Scientist: The target is CcmA, a bactofilin-family protein from Paracoccaceae, possibly just one domain of it: MSNSSPAGKSVLASDLKITGDIVSKGSIEVMGEIDGSITADSVIVSHEGNVKGTIAAKTVDMRGSMNGKVDSGTLTLRSAAQVTAEVVYTTLSIESGAQVEGSFKIKKA

The starting nanobody, numbered sequentially rather than by an antibody scheme, is: EVQLVESGGGLVQAGESLRLSCAASGSVSGILEMGWYRQPPGKQREGVAAIVLERFTAYAESVKGRFAISKANAKNTVYLQMNSLRPEDTAVYYCKVLVGSVSYWGQGTQVTVSS

A model of the two together, with the target as the first chain:
């Protein structure tokens, strides 16, 4: 099996605080605090993670806190998720317990 | 398991209205999303409107202002009121229901809008 993909995984540890724009061709796991924008192929916001601003990705797995805007193809809101955002999505999955304020808008695939 | 019964499609002229309904039955405790997708001729299925977490409404931009989604909770039934129909709204319309982590789909109902 070849693992020659150039796309990597970035883990933003729980003690990290970033202000600014984050761009990746691969995946990003947010355990810390981000104030700004994240553009990636996939984003996981862990239950410790806290994002204020914008997430744009093909897939978003939301387990933690989000304030602002999420623009995702596939969006999963896990049971501990706390989201205050404009949410734009193609496909949505929600676990019971997710807490949401804001709005939902459907986009084309 | 969840069963969906769709109704309300048909042939209409541009500018007219239709109302679709989708009744869900079976294991329907805890519906997290309920709504409508459509597949235009020769195109991919696309989202139209949904009620999320029993309180949010979501619309595709192309139908916002013309279509209205509503739900009768006592009947587990969702309605799509489609006003000011255009030929490009021609499609098979599918009901979708999310219960737990599982999406259930109706068999589809044809809507045809002639110019």

Where does it sit?

Colleague: On strands spanning the target's Y89 to I106. Binder CDR2 residues V52, L53, F56 and A58 cover a largely hydrophobic surface including the target's L92, I94, V100 and F104, while CDR1 and CDR3 meet I94. Every structure and change in binding here comes from prediction, not measurement.

Scientist: What does S29P+V52I+R55E do?

Colleague: It is predicted to be severely damaging, with no reliable pose. Binder R55, in CDR2, hydrogen-bonds to the target's V100 backbone, and glutamate cannot donate that bond. That may matter, but V52 also changes against L92 and F104, and proline stiffens CDR1.

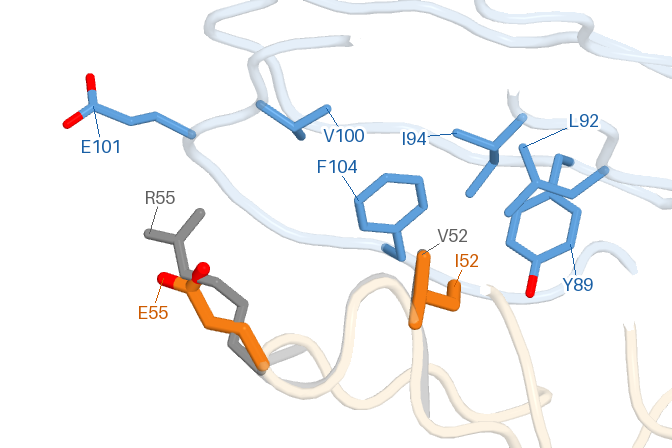
V52I and R55E near target L92, V100 and F104, with old side chains gray, new ones orange and target residues blue. In every panel, a dashed line is a polar contact in that particular model; the text goes by what most predictions agree on, which may be fewer bonds.

Scientist: And E33D+G100A?

Colleague: This mutant too is predicted to be very damaging, and its placement is uncertain. Binder E33 in CDR1 and G100 in CDR3 only graze the target, so contacts don't explain it.

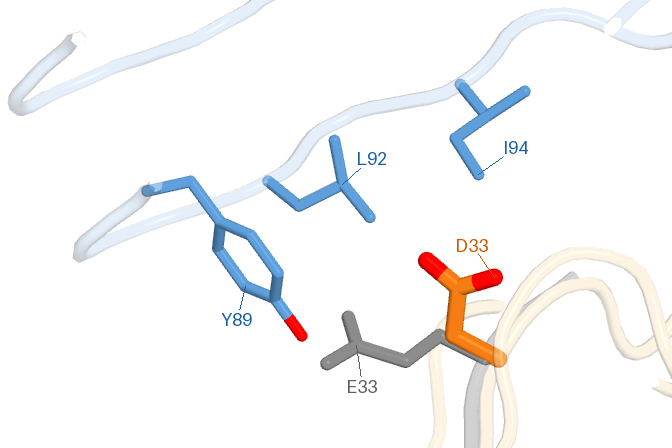
E33D laid onto the baseline's pose, near target Y89, L92 and I94.

Scientist: How about L32H+T57R?

Colleague: That is predicted to be advantageous and becomes the baseline. In CDR1, leucine rests against target I94; histidine keeps that contact, reaches E95 and S96, and hydrogen-bonds to I94's backbone. Binder E33 gains a hydrogen bond to target Y89, while position 57 in CDR2 still just brushes F104. Histidine's polar ring plausibly suits exposed backbone, though neither swap is isolated.

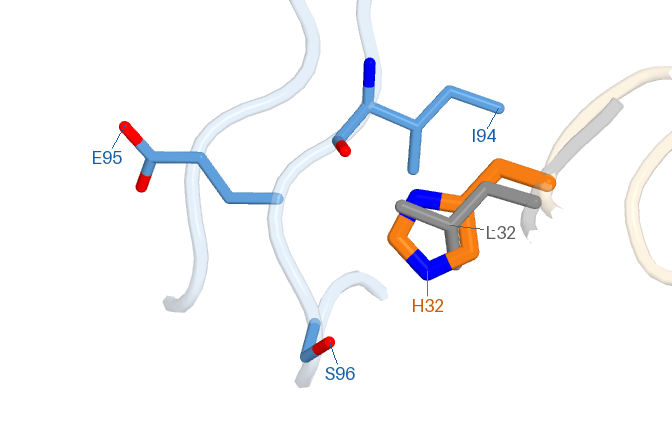
L32H beside target I94, E95 and S96.

Scientist: What happens with E33P+F56R?

Colleague: The pair is predicted to be badly damaging, leaving no trustworthy pose. Proline cannot make binder E33's bond to target Y89. Arginine puts a flexible, charged chain where F56's flat ring covers the target's V100, E101, G102 and F104. Either could be responsible.

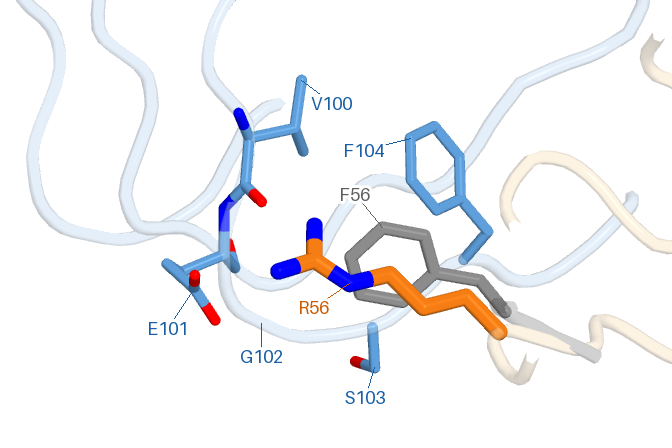
F56R laid onto the baseline's pose, near target V100, G102 and F104.

Scientist: And L53I+A58Y?

Colleague: It is predicted to be highly damaging, without a dependable pose. Binder A58 fits against target F104 and I106, where tyrosine may be too large. Isoleucine also moves the branch point of a side chain touching I94 and V100.

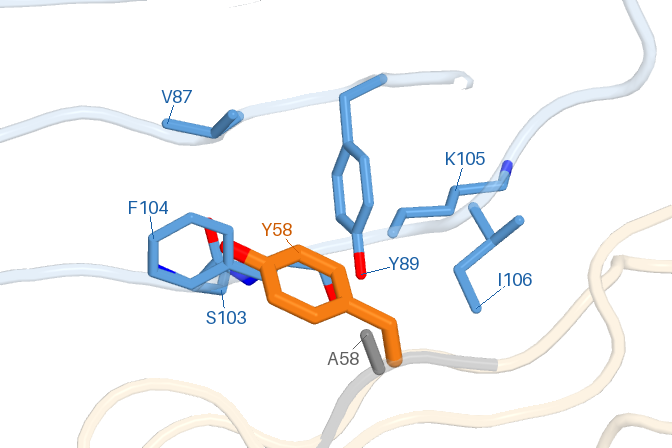
A58Y laid onto the baseline's pose, near target Y89, F104 and I106.

Scientist: What about V52I+L98M?

Colleague: These swaps are predicted to be advantageous, and both carry forward. Isoleucine keeps valine's contacts with target L92 and F104 and adds Y89, perhaps filling spare hydrophobic space. In CDR3, methionine settles against target S93, which leucine only skims, although binder E33 loses its bond to Y89. V52I evidently isn't enough by itself to explain the first mutant's result.

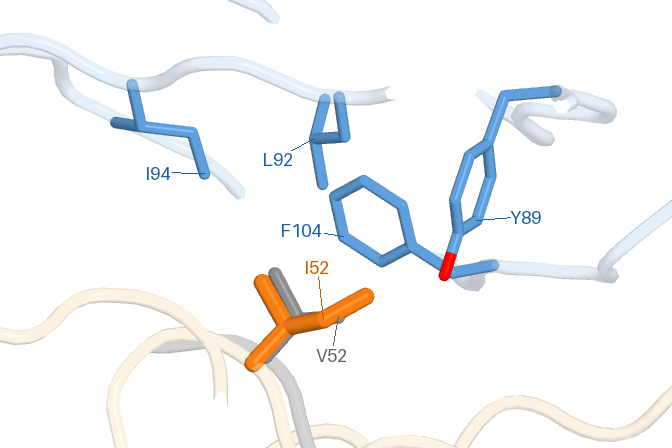
V52I among target Y89, L92, I94 and F104.

Scientist: How does F56D+A58V fare?

Colleague: It is predicted to be strongly damaging, with no credible pose. Aspartate replaces the binder's ring with a negative charge near target E101, and valine may crowd Y89, F104 and I106.

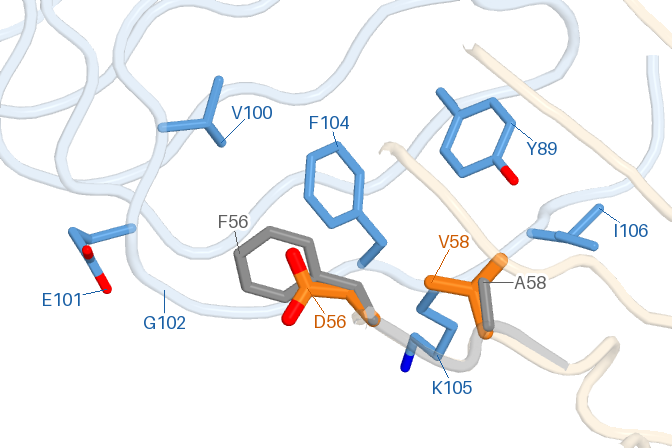
F56D and A58V laid onto the baseline's pose, near target E101, F104 and I106.

Scientist: And H32L+F56N+M98E?

Colleague: Together they are predicted to be severely damaging, and the pose is unresolved. The binder gives up histidine's bond to the target's I94 backbone, its ring over V100 and F104, and methionine's contact with S93. The blame can't be divided.

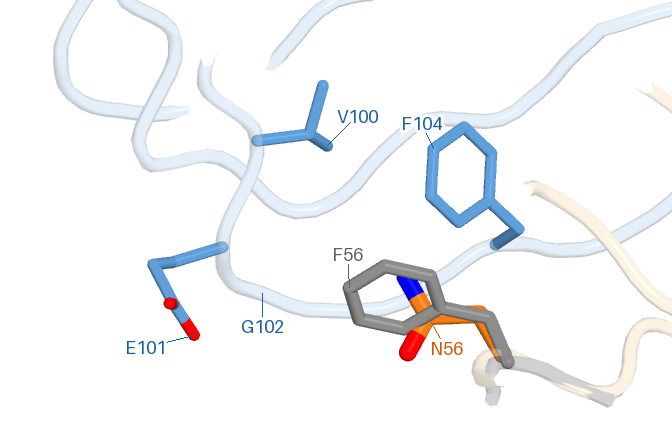
F56N laid onto the baseline's pose, near target V100, G102 and F104.

Scientist: What does H32Q+L53R give?

Colleague: A mutant that is predicted to be damaging, though less drastically. Glutamine loses the bond to target I94 and hardly touches it. Arginine keeps contact with I94 and hydrogen-bonds to the target's E95 and A98 backbones, but leaves V100, which also loses its bond from binder R55. The new bonds apparently don't repay those losses.

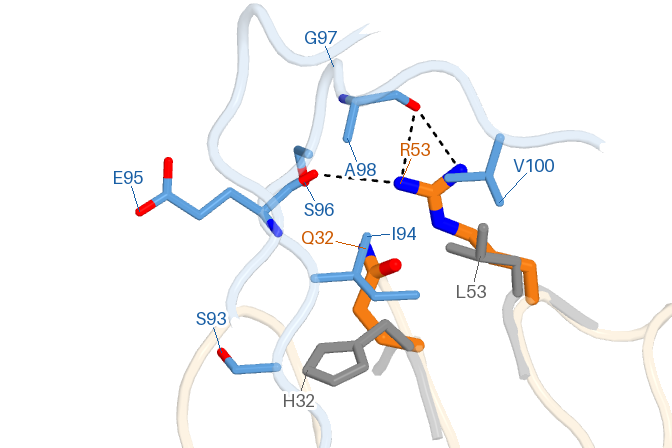
H32Q and L53R near target I94, E95, A98 and V100.

Scientist: How about V28T+H32L+G100S?

Colleague: This combination is predicted to be advantageous and is the new baseline. Leucine lies against target I94 and E95 without histidine's hydrogen bond. Binder position 100 loses its backbone bond to target S93, but neighbouring S101 now bonds to I94's backbone, and M98 gains contact with I94. T28, in CDR1, makes no lasting contact. CDR3 may simply sit better along the strand, though no single swap can take credit.

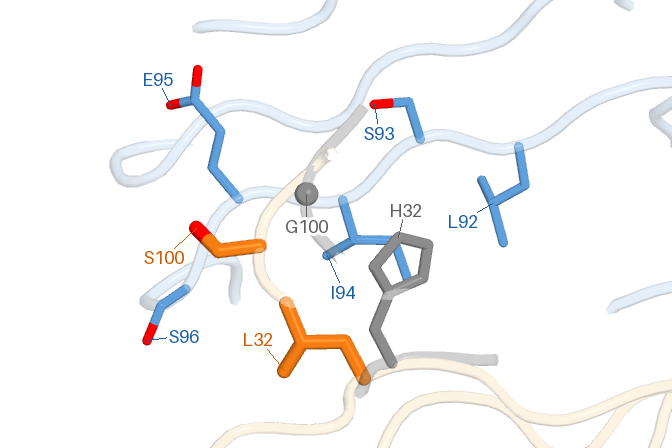
H32L and G100S near target S93, I94, E95 and S96.

Scientist: And A58D+K96W?

Colleague: That is predicted to be heavily damaging, with no reliable placement. Aspartate would bury a charge against target Y89, F104 and I106. In CDR3, bulky tryptophan replaces a lysine that scarcely reaches L92.

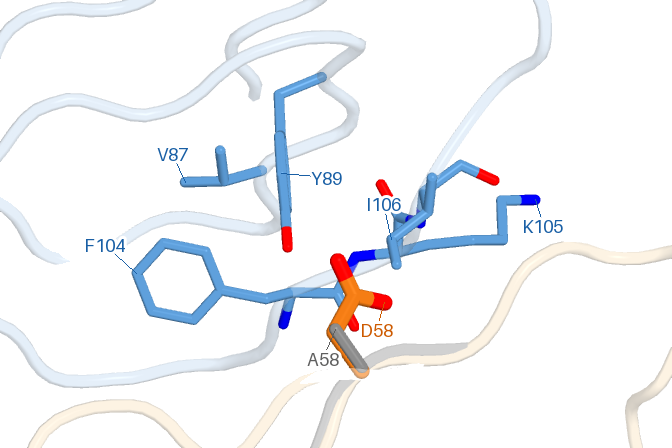
A58D laid onto the baseline's pose, near target Y89, F104 and I106.

Scientist: What about E33F+I52Y+F56M?

Colleague: The trio is predicted to be very damaging and yields no convincing pose. New rings at binder positions 33 and 52 may overfill the space by target Y89 and L92, while methionine lacks F56's flat face. Hydrophobicity alone seems insufficient.

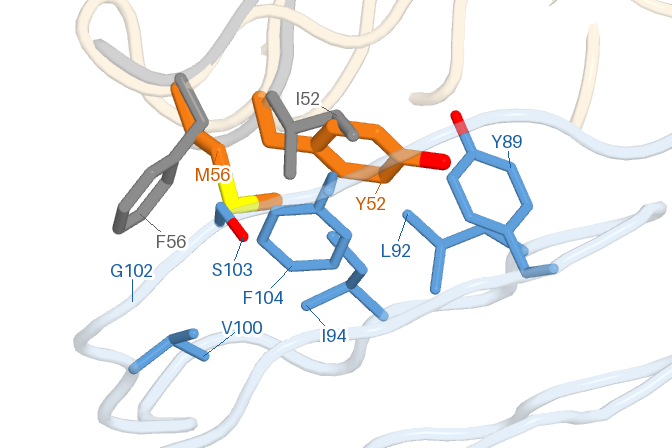
I52Y and F56M laid onto the baseline's pose, near target Y89, L92 and F104.

Scientist: And I52M+S101T?

Colleague: Though chemically modest, it is predicted to be severely damaging, leaving the pose in doubt. Binder S101 hydrogen-bonds to target S93 and pairs backbones with I94, which threonine's extra methyl might disturb. Alternatively, unbranched methionine may fit Y89, L92 and F104 poorly.

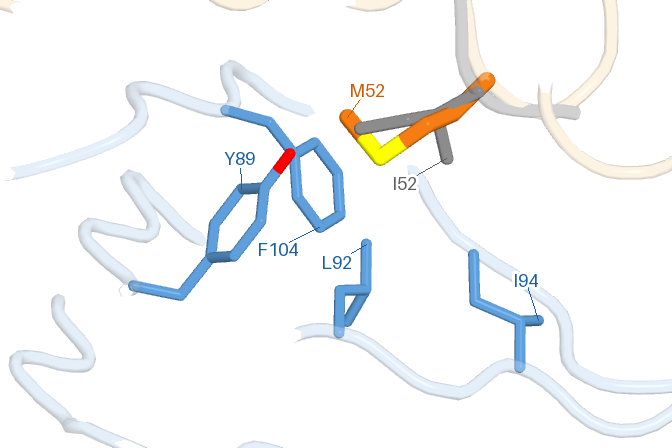
I52M near target Y89, L92, I94 and F104.

Scientist: How does R55E+A58Y do?

Colleague: It is predicted to be strongly damaging, and no firm pose emerges. Binder R55 now forms a salt bridge with target E101 besides its bond to V100, so glutamate would turn attraction into repulsion. Tyrosine again brings bulk toward F104 and I106.

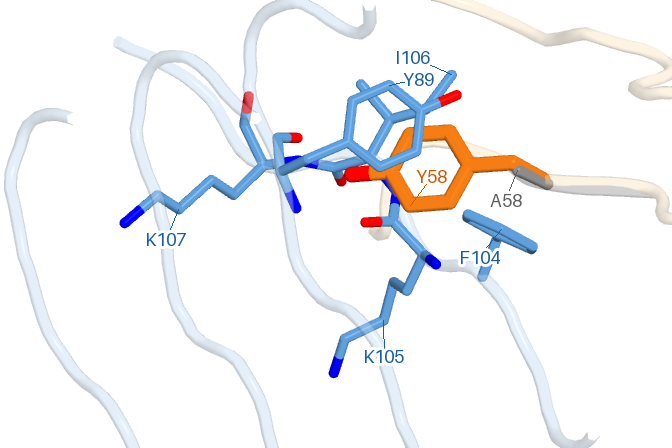
A58Y laid onto the baseline's pose, near target Y89, F104 and I106.

Scientist: And L32N+E33D+A58N?

Colleague: This mutant is predicted to be badly damaging, with no dependable pose. Polar amides replace the binder's nonpolar contacts at both target I94 and the F104 patch. Aspartate shortens a side chain that makes little contact, so its share is unclear.

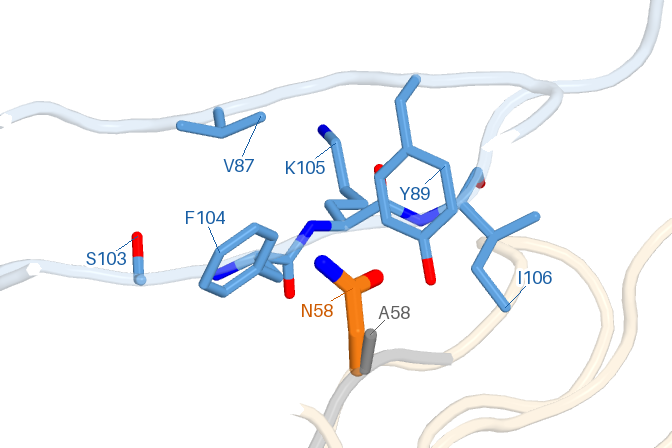
A58N laid onto the baseline's pose, near target Y89, F104 and I106.

Scientist: What about I52V+F56L?

Colleague: It is predicted to be highly damaging, although a pose survives. Valine loses target Y89, and leucine keeps V100 and F104 but loses E101 and G102. Since earlier baselines carry valine, I suspect the missing ring matters more.

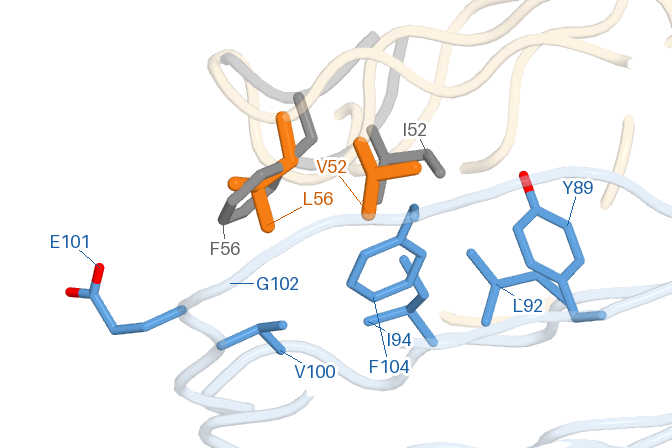
I52V and F56L near target Y89, V100, G102 and F104.

Scientist: And R55M+R57M+A58S?

Colleague: That is predicted to be very damaging, without a trustworthy pose. Methionine at binder position 55 can't bond to target V100 or E101, and serine brings a hydroxyl to the hydrophobic patch. R57 only brushes F104, so contacts say little about its role.

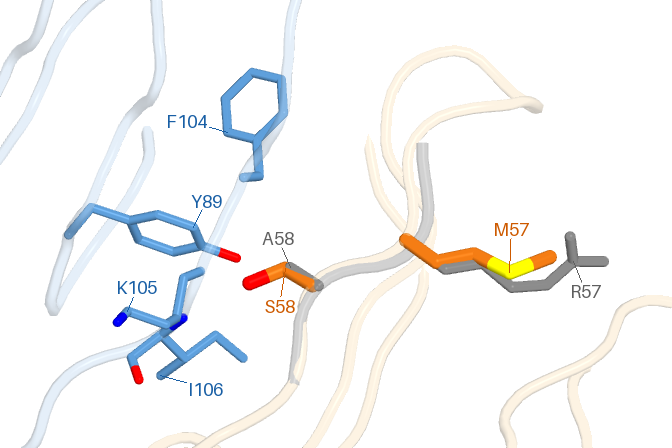
R57M and A58S laid onto the baseline's pose, near target Y89, F104 and I106.

Scientist: Which design comes out best?

Colleague: The one carrying V28T+V52I+T57R+L98M+G100S, with leucine restored at position 32. It is predicted to bind far better than the start, with a confidently modelled interface: EVQLVESGGGLVQAGESLRLSCAASGSTSGILEMGWYRQPPGKQREGVAAIILERFRAYAESVKGRFAISKANAKNTVYLQMNSLRPEDTAVYYCKVMVSSVSYWGQGTQVTVSS

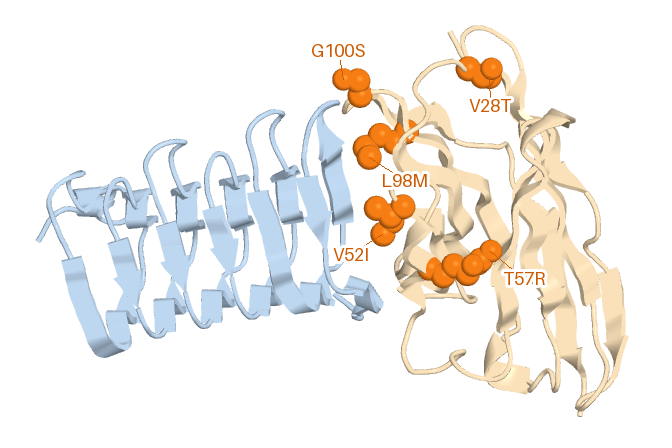
The final complex, with the target pale blue, the binder pale orange and side chains that differ from the start as orange spheres.

Scientist: So what does this target want?

Colleague: The predictions favor a closely fitted hydrophobic CDR2: isoleucine at 52 against target Y89, L92 and F104, leucine at 53 against I94 and V100, an aromatic ring at 56 across V100 to F104, and little alanine at 58 beside I106. Around target S93 and I94, they favor leucine or histidine at binder position 32, methionine at 98 and serine at 101.

Polar contacts complete the modelled interface: binder S101 and Y59 pair backbones with target I94 and I106, while binder R55 and framework E46 form salt bridges with target E101 and K108.

They argue against enlarging position 58 or making it polar, removing the ring at 56, or losing the positive charge at 55. Those swaps always come with others, so each preference remains an inference.